Substitutions in a minibinder against a nucleotidyltransferase domain-containing protein

The target is a nucleotidyltransferase domain-containing protein from a Planctomycetota bacterium.

Target sequence: MNERSLRAIARKYRLDAVVLFGSRARGDAKPGSDFDVCVSAPRLRGNEAELAGDLIETLGEDVDLCLLERIGPSLLLSVALEGKLLWGRRDRFDRMRLSALRQWQDSRKYVEAVSAYLDRNAG

Starting binder sequence: SDFDDEEFIEEFKKQLKEVVKTLKKLIDRVKDKDKAKEFKKAIKDFDLDDPKDLLELYKKIYEVFDELEELLD

Structure prediction before any mutation:
Amino acid sequence: MNERSLRAIARKYRLDAVVLFGSRARGDAKPGSDFDVCVSAPRLRGNEAELAGDLIETLGEDVDLCLLERIGPSLLLSVALEGKLLWGRRDRFDRMRLSALRQWQDSRKYVEAVSAYLDRNAG
Amino acid sequence: SDFDDEEFIEEFKKQLKEVVKTLKKLIDRVKDKDKAKEFKKAIKDFDLDDPKDLLELYKKIYEVFDELEELLD
């Protein structure tokens, strides 16, 4: 991993954060696996393909790029649970993780299922 | 259906473990170490094979989320 190149990319596109997630962040990636990268890029307009290309050059493999400002709750949770901050402020990443955990969308249906199970087996 | 209560309960246990693991990392970043110990105690000693404990832990982690909201900076 080349920290100088990643810092230059973050400055070029005015990124607020670069977060690695998925199999490479978990440590179970196979050789040649794509990089799952989520960026915070509130000022990015029409430059996504250029940004992805620059990241591919730096990382050496294909990149599955998503924007933190556009992803849904399920993917946001994955980023919060698995994410490694490659660039950006730690305190902002911590707040993003907490916000994502609080938006744990699937939890309501799990809570309903467990509650129904307990009601049926009360006795 | 293909979704039964046992599958949902097992998936809930799996996600809850991951959420608690991440929550502990956030707790470790709290400067007030007495509060950090309090939070860790609040989410400790639950039997995740007991569905009642899964629901109690779920409620506890949301209480901790609310308090952490004010303490992370």

Every structure and binding outcome described here is computed rather than measured.

Problem 1. How does p.Gln15Trp + p.Phe65Glu + p.Asp73Tyr affect the starting binder?

Solution. It is expected to reduce affinity, so the start remains the running best. Binder Gln15 hydrogen-bonds to target Trp104 and Tyr110; tryptophan gives up those bonds and lies against target Leu77, Trp104 and Gln105. Binder Glu65 loses the phenylalanine's contact with target Leu101. A new hydrogen bond from binder Tyr73 to target Asp94 apparently cannot compensate.

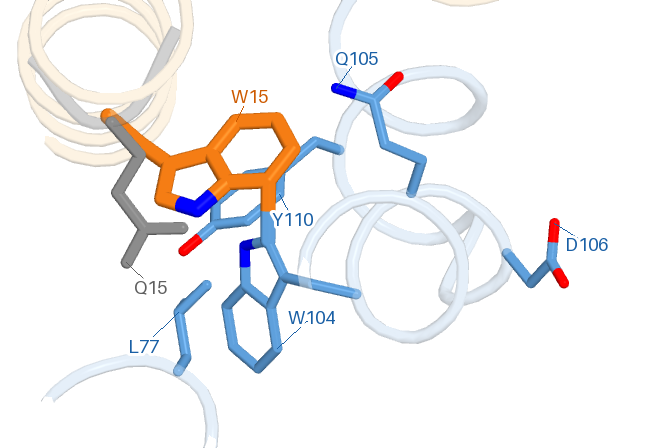
Binder p.Gln15Trp, old side chain gray and new orange, with target Leu77, Trp104 and Tyr110 in blue. Here and below, any dashes link polar atoms that lie close in one sampled model; the description keeps to bonds found in a majority of the models.

Problem 2. What follows from p.Asp5Lys + p.Thr22Met + p.Leu72Asp?

Solution. A large predicted loss, with no reliable model of the complex. Lysine may repel target Arg120, the salt-bridge partner of binder Asp5, while aspartate puts charge where binder Leu72 meets target Leu98. Methionine also needs more room than threonine beside target Leu101.

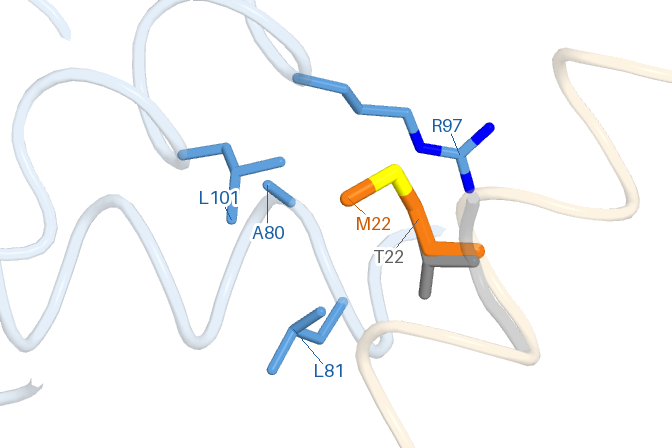
Binder p.Thr22Met near target Leu81, Arg97 and Leu101.

Problem 3. How does p.Phe12Gln + p.Arg29Gln + p.Leu68Asn fare?

Solution. Affinity is expected to fall sharply, and the binder's placement becomes uncertain. Binder Phe12 sits against target Trp104, Tyr110 and Val114, and binder Leu68 against target Leu98. Polar amides probably cover these greasy surfaces poorly. Glutamine also cannot keep the salt bridge from binder Arg29 to target Asp94.

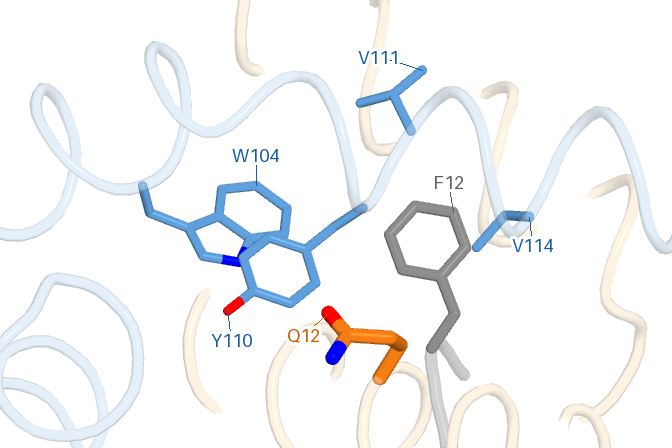
Binder p.Phe12Gln among target Trp104, Tyr110, Val111 and Val114.

Problem 4. What does p.Asp34Lys + p.Tyr58Met + p.Tyr62Lys do?

Solution. Predicted affinity is about unchanged, and the substitutions are not kept. In the binder's third helix, Met58 loses the tyrosine's contacts with target Trp104, Ser107 and Val111, but its backbone hydrogen-bonds to target Gln105. Binder Lys62 trades contact with target Arg102 for a salt bridge to target Asp106. These changes may cancel; binder position 34 stays off the interface.

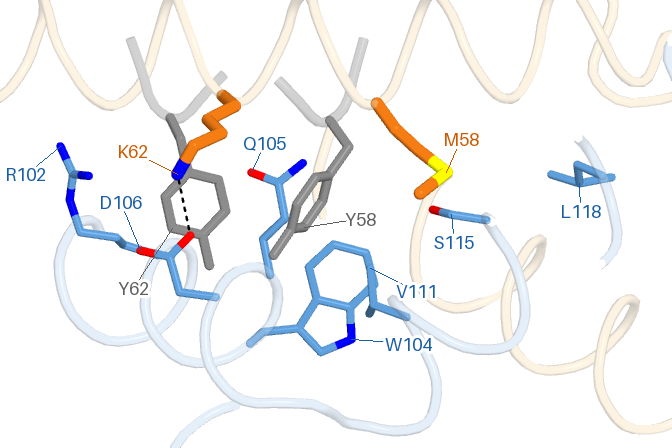
Binder p.Tyr58Met + p.Tyr62Lys with target Arg102, Gln105, Asp106 and Val111.

Problem 5. What is the effect of p.Ile9Trp + p.Gln15Lys + p.Glu69Asn?

Solution. This step is a predicted loss. Binder Lys15 pairs with target Asp106 but forfeits the glutamine's hydrogen bonds. Binder Trp9, though larger, loses the isoleucine's hold on target Val114 and Tyr117. The salt bridges from binder Glu69 to target Arg102 and from binder Asp5 to target Arg120 also disappear.

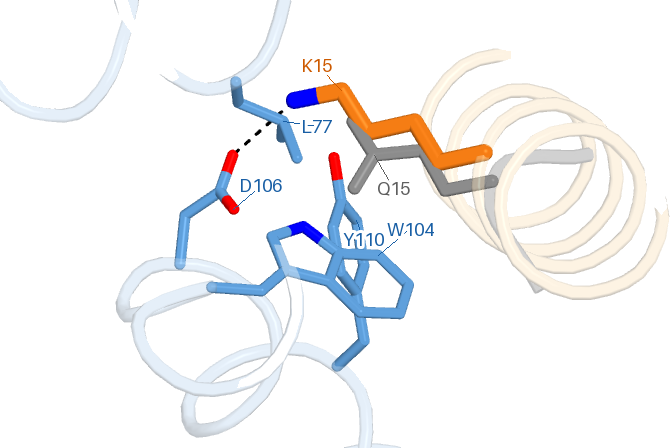
Binder p.Gln15Lys beside target Trp104, Asp106 and Tyr110.

Problem 6. How does p.Asp5Tyr + p.Val19Leu + p.Asp73Asn compare with the running best?

Solution. It is expected to reduce affinity greatly, and no dependable bound arrangement emerges. Tyrosine removes the charge that pairs with target Arg120. Binder Val19 fits against target Leu101 and Trp104, where the longer leucine might crowd its neighbours.

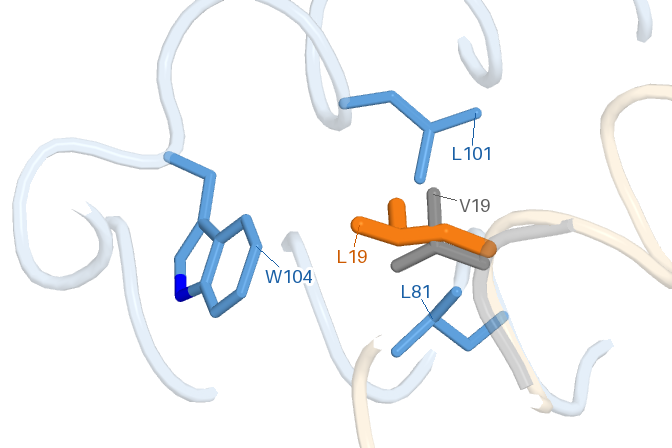
Binder p.Val19Leu with target Leu81, Leu101 and Trp104.

Problem 7. What happens with p.Glu11Gln + p.Lys25Arg + p.Tyr62Ser?

Solution. The predicted loss is large. Binder Tyr62 leans on target Arg102 and hydrogen-bonds to its backbone; serine does neither, probably because it is too short. Binder Gln11 adds a hydrogen bond to target Tyr110, while binder Arg25 only grazes target Leu81 and Arg97.

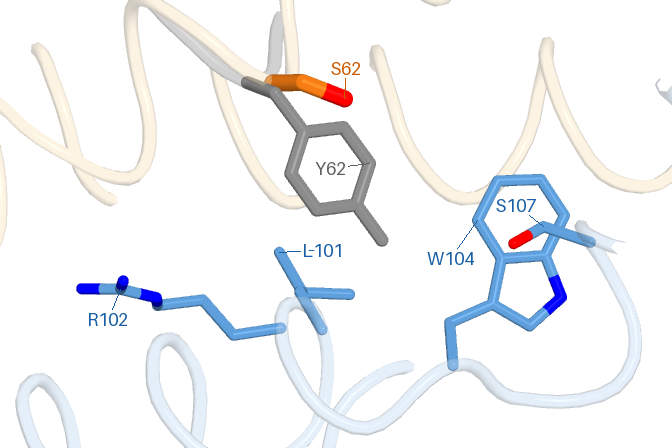
Binder p.Tyr62Ser near target Leu101, Arg102 and Trp104.

Problem 8. What is predicted for p.Leu16Ile + p.Leu26Lys + p.Leu68Tyr?

Solution. A steep predicted loss, leaving the binding geometry unresolved. Binder Leu26 rests on target Asp94, Arg97 and Leu98, so lysine would plausibly bury a charge near an arginine. The other substitutions reshape the side chains touching target Trp104 and Leu98 and may contribute.

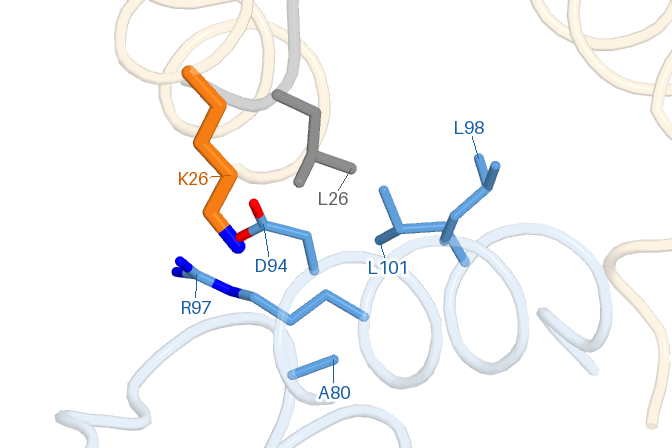
Binder p.Leu26Lys, overlaid on the earlier design's pose, with target Asp94, Arg97 and Leu98.

Problem 9. How does the binder respond to p.Leu16Ala + p.Arg29His + p.Tyr62Phe?

Solution. Its predicted affinity drops markedly, and its position on the target is unclear. Each substitution may remove something useful: alanine has less reach toward target Trp104, mostly neutral histidine is a poorer partner for target Asp94, and phenylalanine has no hydroxyl to offer the backbone of target Arg102.

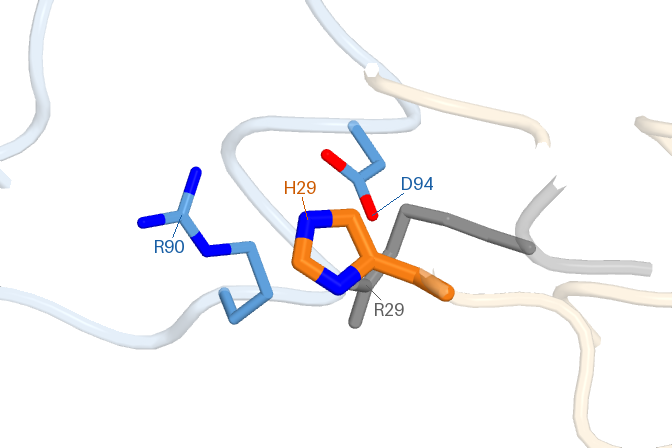
Binder p.Arg29His with target Arg90 and Asp94.

Problem 10. What comes of p.Asp5Glu + p.Glu11Tyr + p.Phe12Trp?

Solution. These first-helix substitutions are expected to reduce affinity strongly, and they yield no trustworthy complex. Glutamate preserves the charge facing target Arg120, so a likelier cause is crowding of target Trp104 and Tyr110 by the larger residues at binder positions 11 and 12.

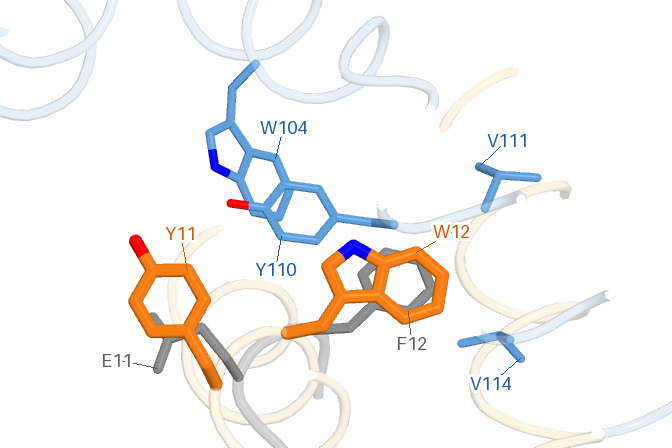
Binder p.Glu11Tyr + p.Phe12Trp near target Trp104, Tyr110 and Val114.

Problem 11. How does p.Asp5Ile + p.Lys25Ser + p.Asp66Phe turn out?

Solution. It brings a large predicted loss. Binder Ile5 touches target Ala113 and Tyr117, binder Phe66 lies against target Arg102, and binder Ser25 hydrogen-bonds to target Arg97. However, the replaced aspartates take with them their salt bridges to target Arg120 and Arg102, suggesting that nonpolar contact is a poor exchange for charge pairing here.

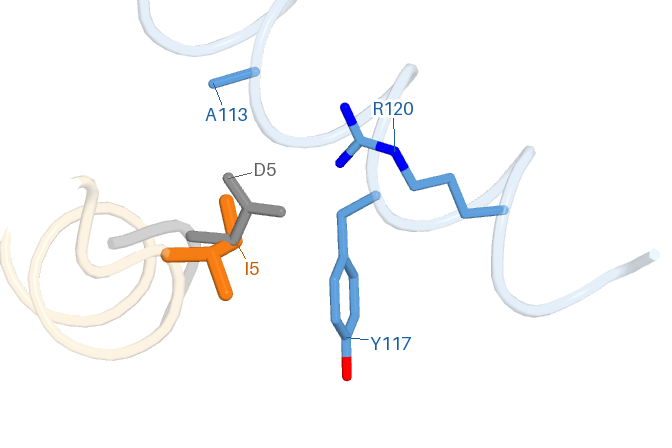
Binder p.Asp5Ile with target Ala113, Tyr117 and Arg120.

Problem 12. What results from p.Glu11Val + p.Thr22Asp + p.Tyr62Ser?

Solution. Much weaker binding is predicted, with no settled placement. Aspartate would put a charge beside hydrophobic target Leu101, and valine may not reach target Tyr110. Binder Ser62 probably loses contact with target Arg102, as in step 7.

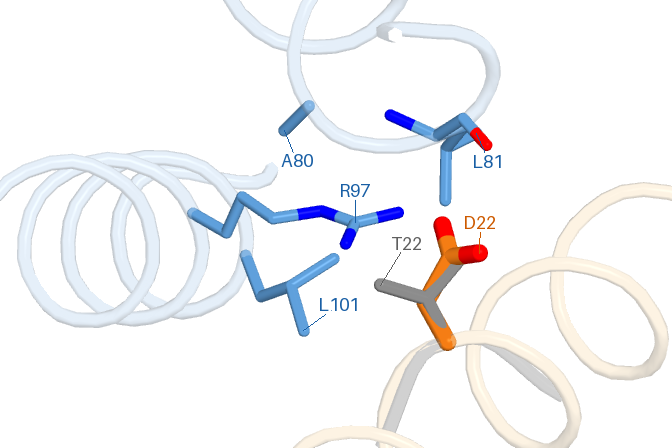
Binder p.Thr22Asp, overlaid on the earlier design's pose, with target Leu81, Arg97 and Leu101.

Problem 13. What is the effect of p.Phe3Pro + p.Asp5Glu + p.Asp73Asn?

Solution. It is expected to enhance affinity, and all three substitutions enter the running best. Binder Glu5, a methylene longer than aspartate, keeps the salt bridge to target Arg120 and also reaches target Tyr117. That may explain the gain, but it is not isolated: binder Pro3 and Asn73 make no lasting target contact, yet could influence the chain ends.

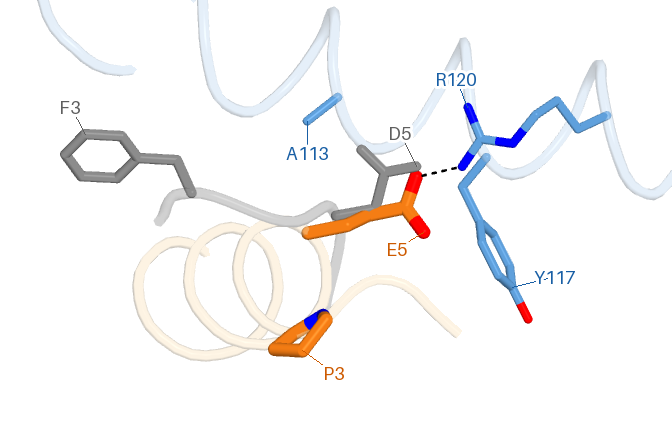
Binder p.Phe3Pro + p.Asp5Glu with target Ala113, Tyr117 and Arg120.

Problem 14. How does p.Glu5Trp + p.Thr22Glu + p.Leu26Glu affect the new running best?

Solution. A major predicted loss follows, and the complex cannot be modelled reliably. Tryptophan cannot form the salt bridge to target Arg120. The new glutamates would face a partly hydrophobic patch around target Leu98 and Leu101, where shedding their water is probably costly despite nearby target Arg97.

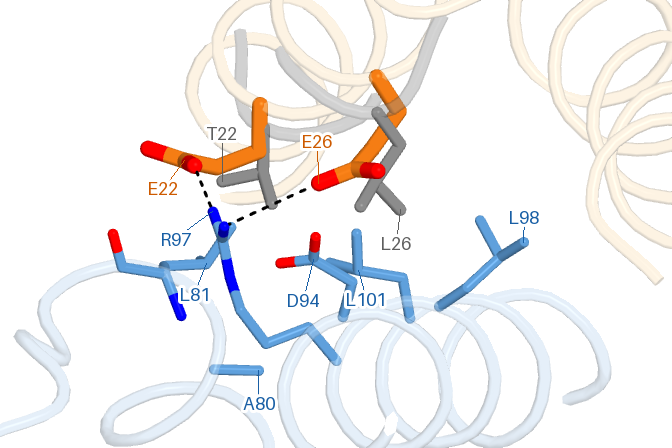
Binder p.Thr22Glu + p.Leu26Glu near target Asp94, Arg97, Leu98 and Leu101.

Problem 15. What does p.Thr22Phe + p.Lys25Gln + p.Tyr58Phe do?

Solution. It is expected to reduce affinity substantially, leaving the bound orientation in doubt. Phenylalanine may be too bulky at binder position 22, near target Leu101, and at binder position 58 it removes a hydroxyl capable of hydrogen bonding. Any relief of repulsion between binder Lys25 and target Arg97 appears insufficient.

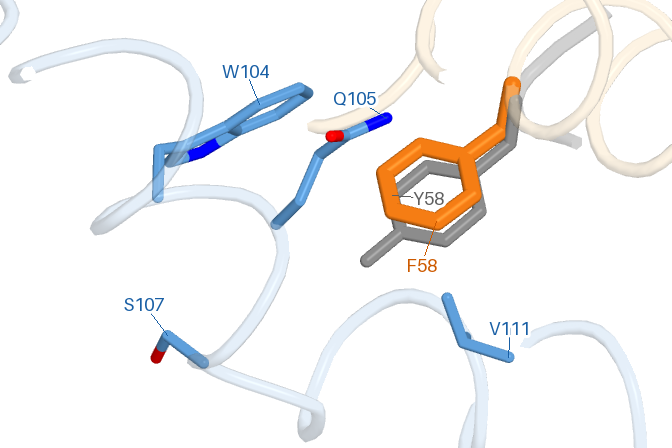
Binder p.Tyr58Phe with target Trp104, Gln105, Ser107 and Val111.

Problem 16. How does p.Gln15Glu + p.Arg29Glu + p.Pro51Trp fare?

Solution. The predicted loss is severe, with no clear binding mode. Binder Glu15 lacks the amide's hydrogen-bond donor beside target Trp104 and Tyr110, and binder Glu29 may repel target Asp94. Tryptophan may also overfill the place where binder Pro51 meets target Tyr117 and Leu118.

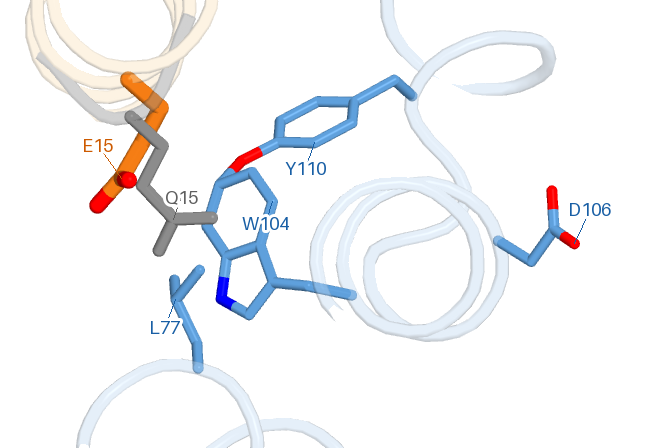
Binder p.Gln15Glu beside target Trp104, Asp106 and Tyr110.

Problem 17. What happens with p.Glu11Met + p.Leu54Met + p.Ile61Leu?

Solution. This is a predicted gain, and all three substitutions are carried forward. Binder Met11 lies against target Tyr110, like the glutamate before it, but an uncharged chain may suit the ring better. Binder Met54 has no persistent target contact, and binder Leu61 only brushes target Trp104 and Gln105. Elsewhere, binder Phe8 gains contact with target Tyr110 and binder Tyr58 hydrogen-bonds with target Gln105, while binder Gln15 loses its bond to target Tyr110. The contacts do not single out a cause.

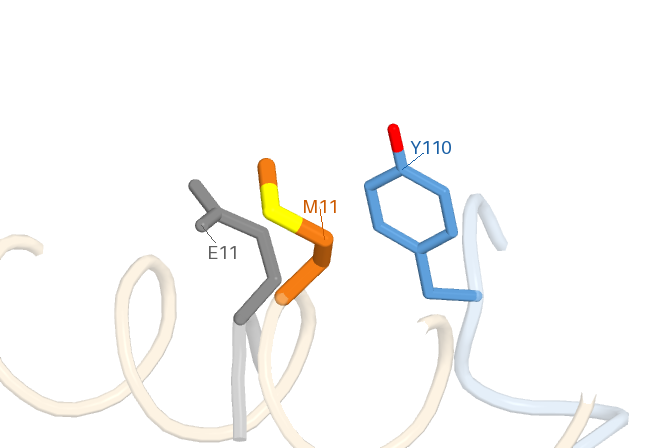
Binder p.Glu11Met beside target Tyr110.

Problem 18. What follows from p.Thr22Leu + p.Arg29Glu + p.Tyr58Leu?

Solution. Affinity is expected to fall far below that of the running best. Binder Leu22 fits more closely than threonine against target Ala80, Leu81, Arg97 and Leu101. But binder Glu29 turns the salt bridge with target Asp94 into a meeting of like charges, and binder Leu58 retains target Val111 while losing target Trp104 and Gln105. These costs probably outweigh the added packing.

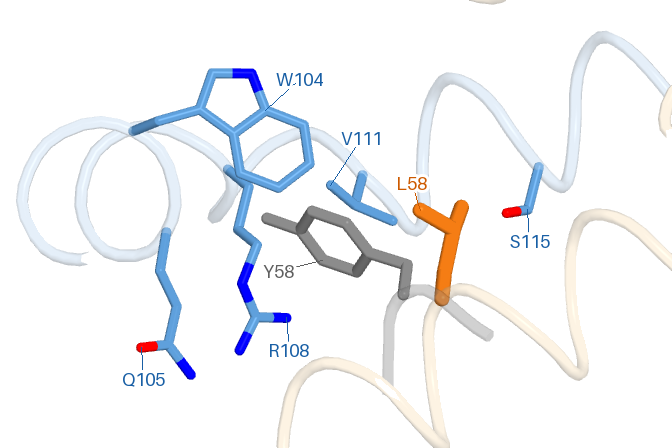
Binder p.Tyr58Leu with target Trp104, Gln105 and Val111.

The overall best design comes from step 17 and carries p.Phe3Pro + p.Asp5Glu + p.Glu11Met + p.Leu54Met + p.Ile61Leu + p.Asp73Asn. It shows a large predicted gain over the start, with a confidently modelled interface.

Final binder sequence: SDPDEEEFIEMFKKQLKEVVKTLKKLIDRVKDKDKAKEFKKAIKDFDLDDPKDMLELYKKLYEVFDELEELLN

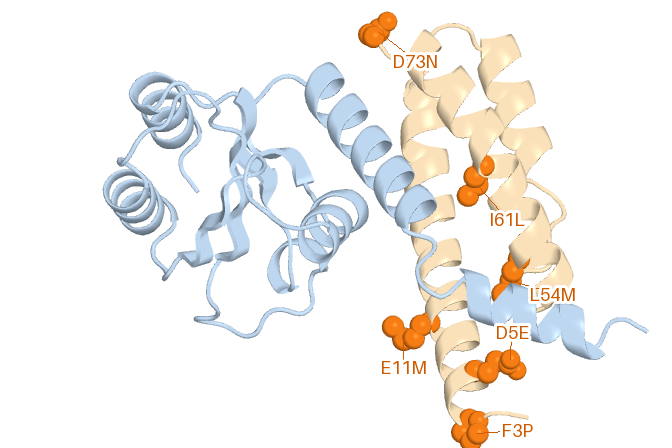
The final complex, target pale blue and binder pale orange, with side chains that differ from the start as orange spheres.

The predictions favor a binder whose first and third helices cover the target's hydrophobic strip. Binder Phe8, Ile9, Met11, Phe12, Pro51 and Leu55 cover the stretch from target Tyr110 to Leu118. Binder Val19 meets target Leu101 and Trp104, while binder Leu26, Phe65, Leu68 and the loop residue Leu72 surround target Leu98. Near target Trp104 and Gln105, the models favor a neutral amide at binder position 15 and tyrosines at 58 and 62, although methionine and lysine together are tolerated in place of those tyrosines.

Around this strip, the predictions favor complementary charges: an acid at binder position 5 for target Arg120, acids at binder positions 66 and 69 for target Arg102, and binder Arg29 for target Asp94. They disfavor removing these charges, putting polar groups at binder positions 12, 26, 65, 68 or 72, and enlarging binder residues 9, 12 or 19. Because every step combines substitutions, each single-position preference remains an inference.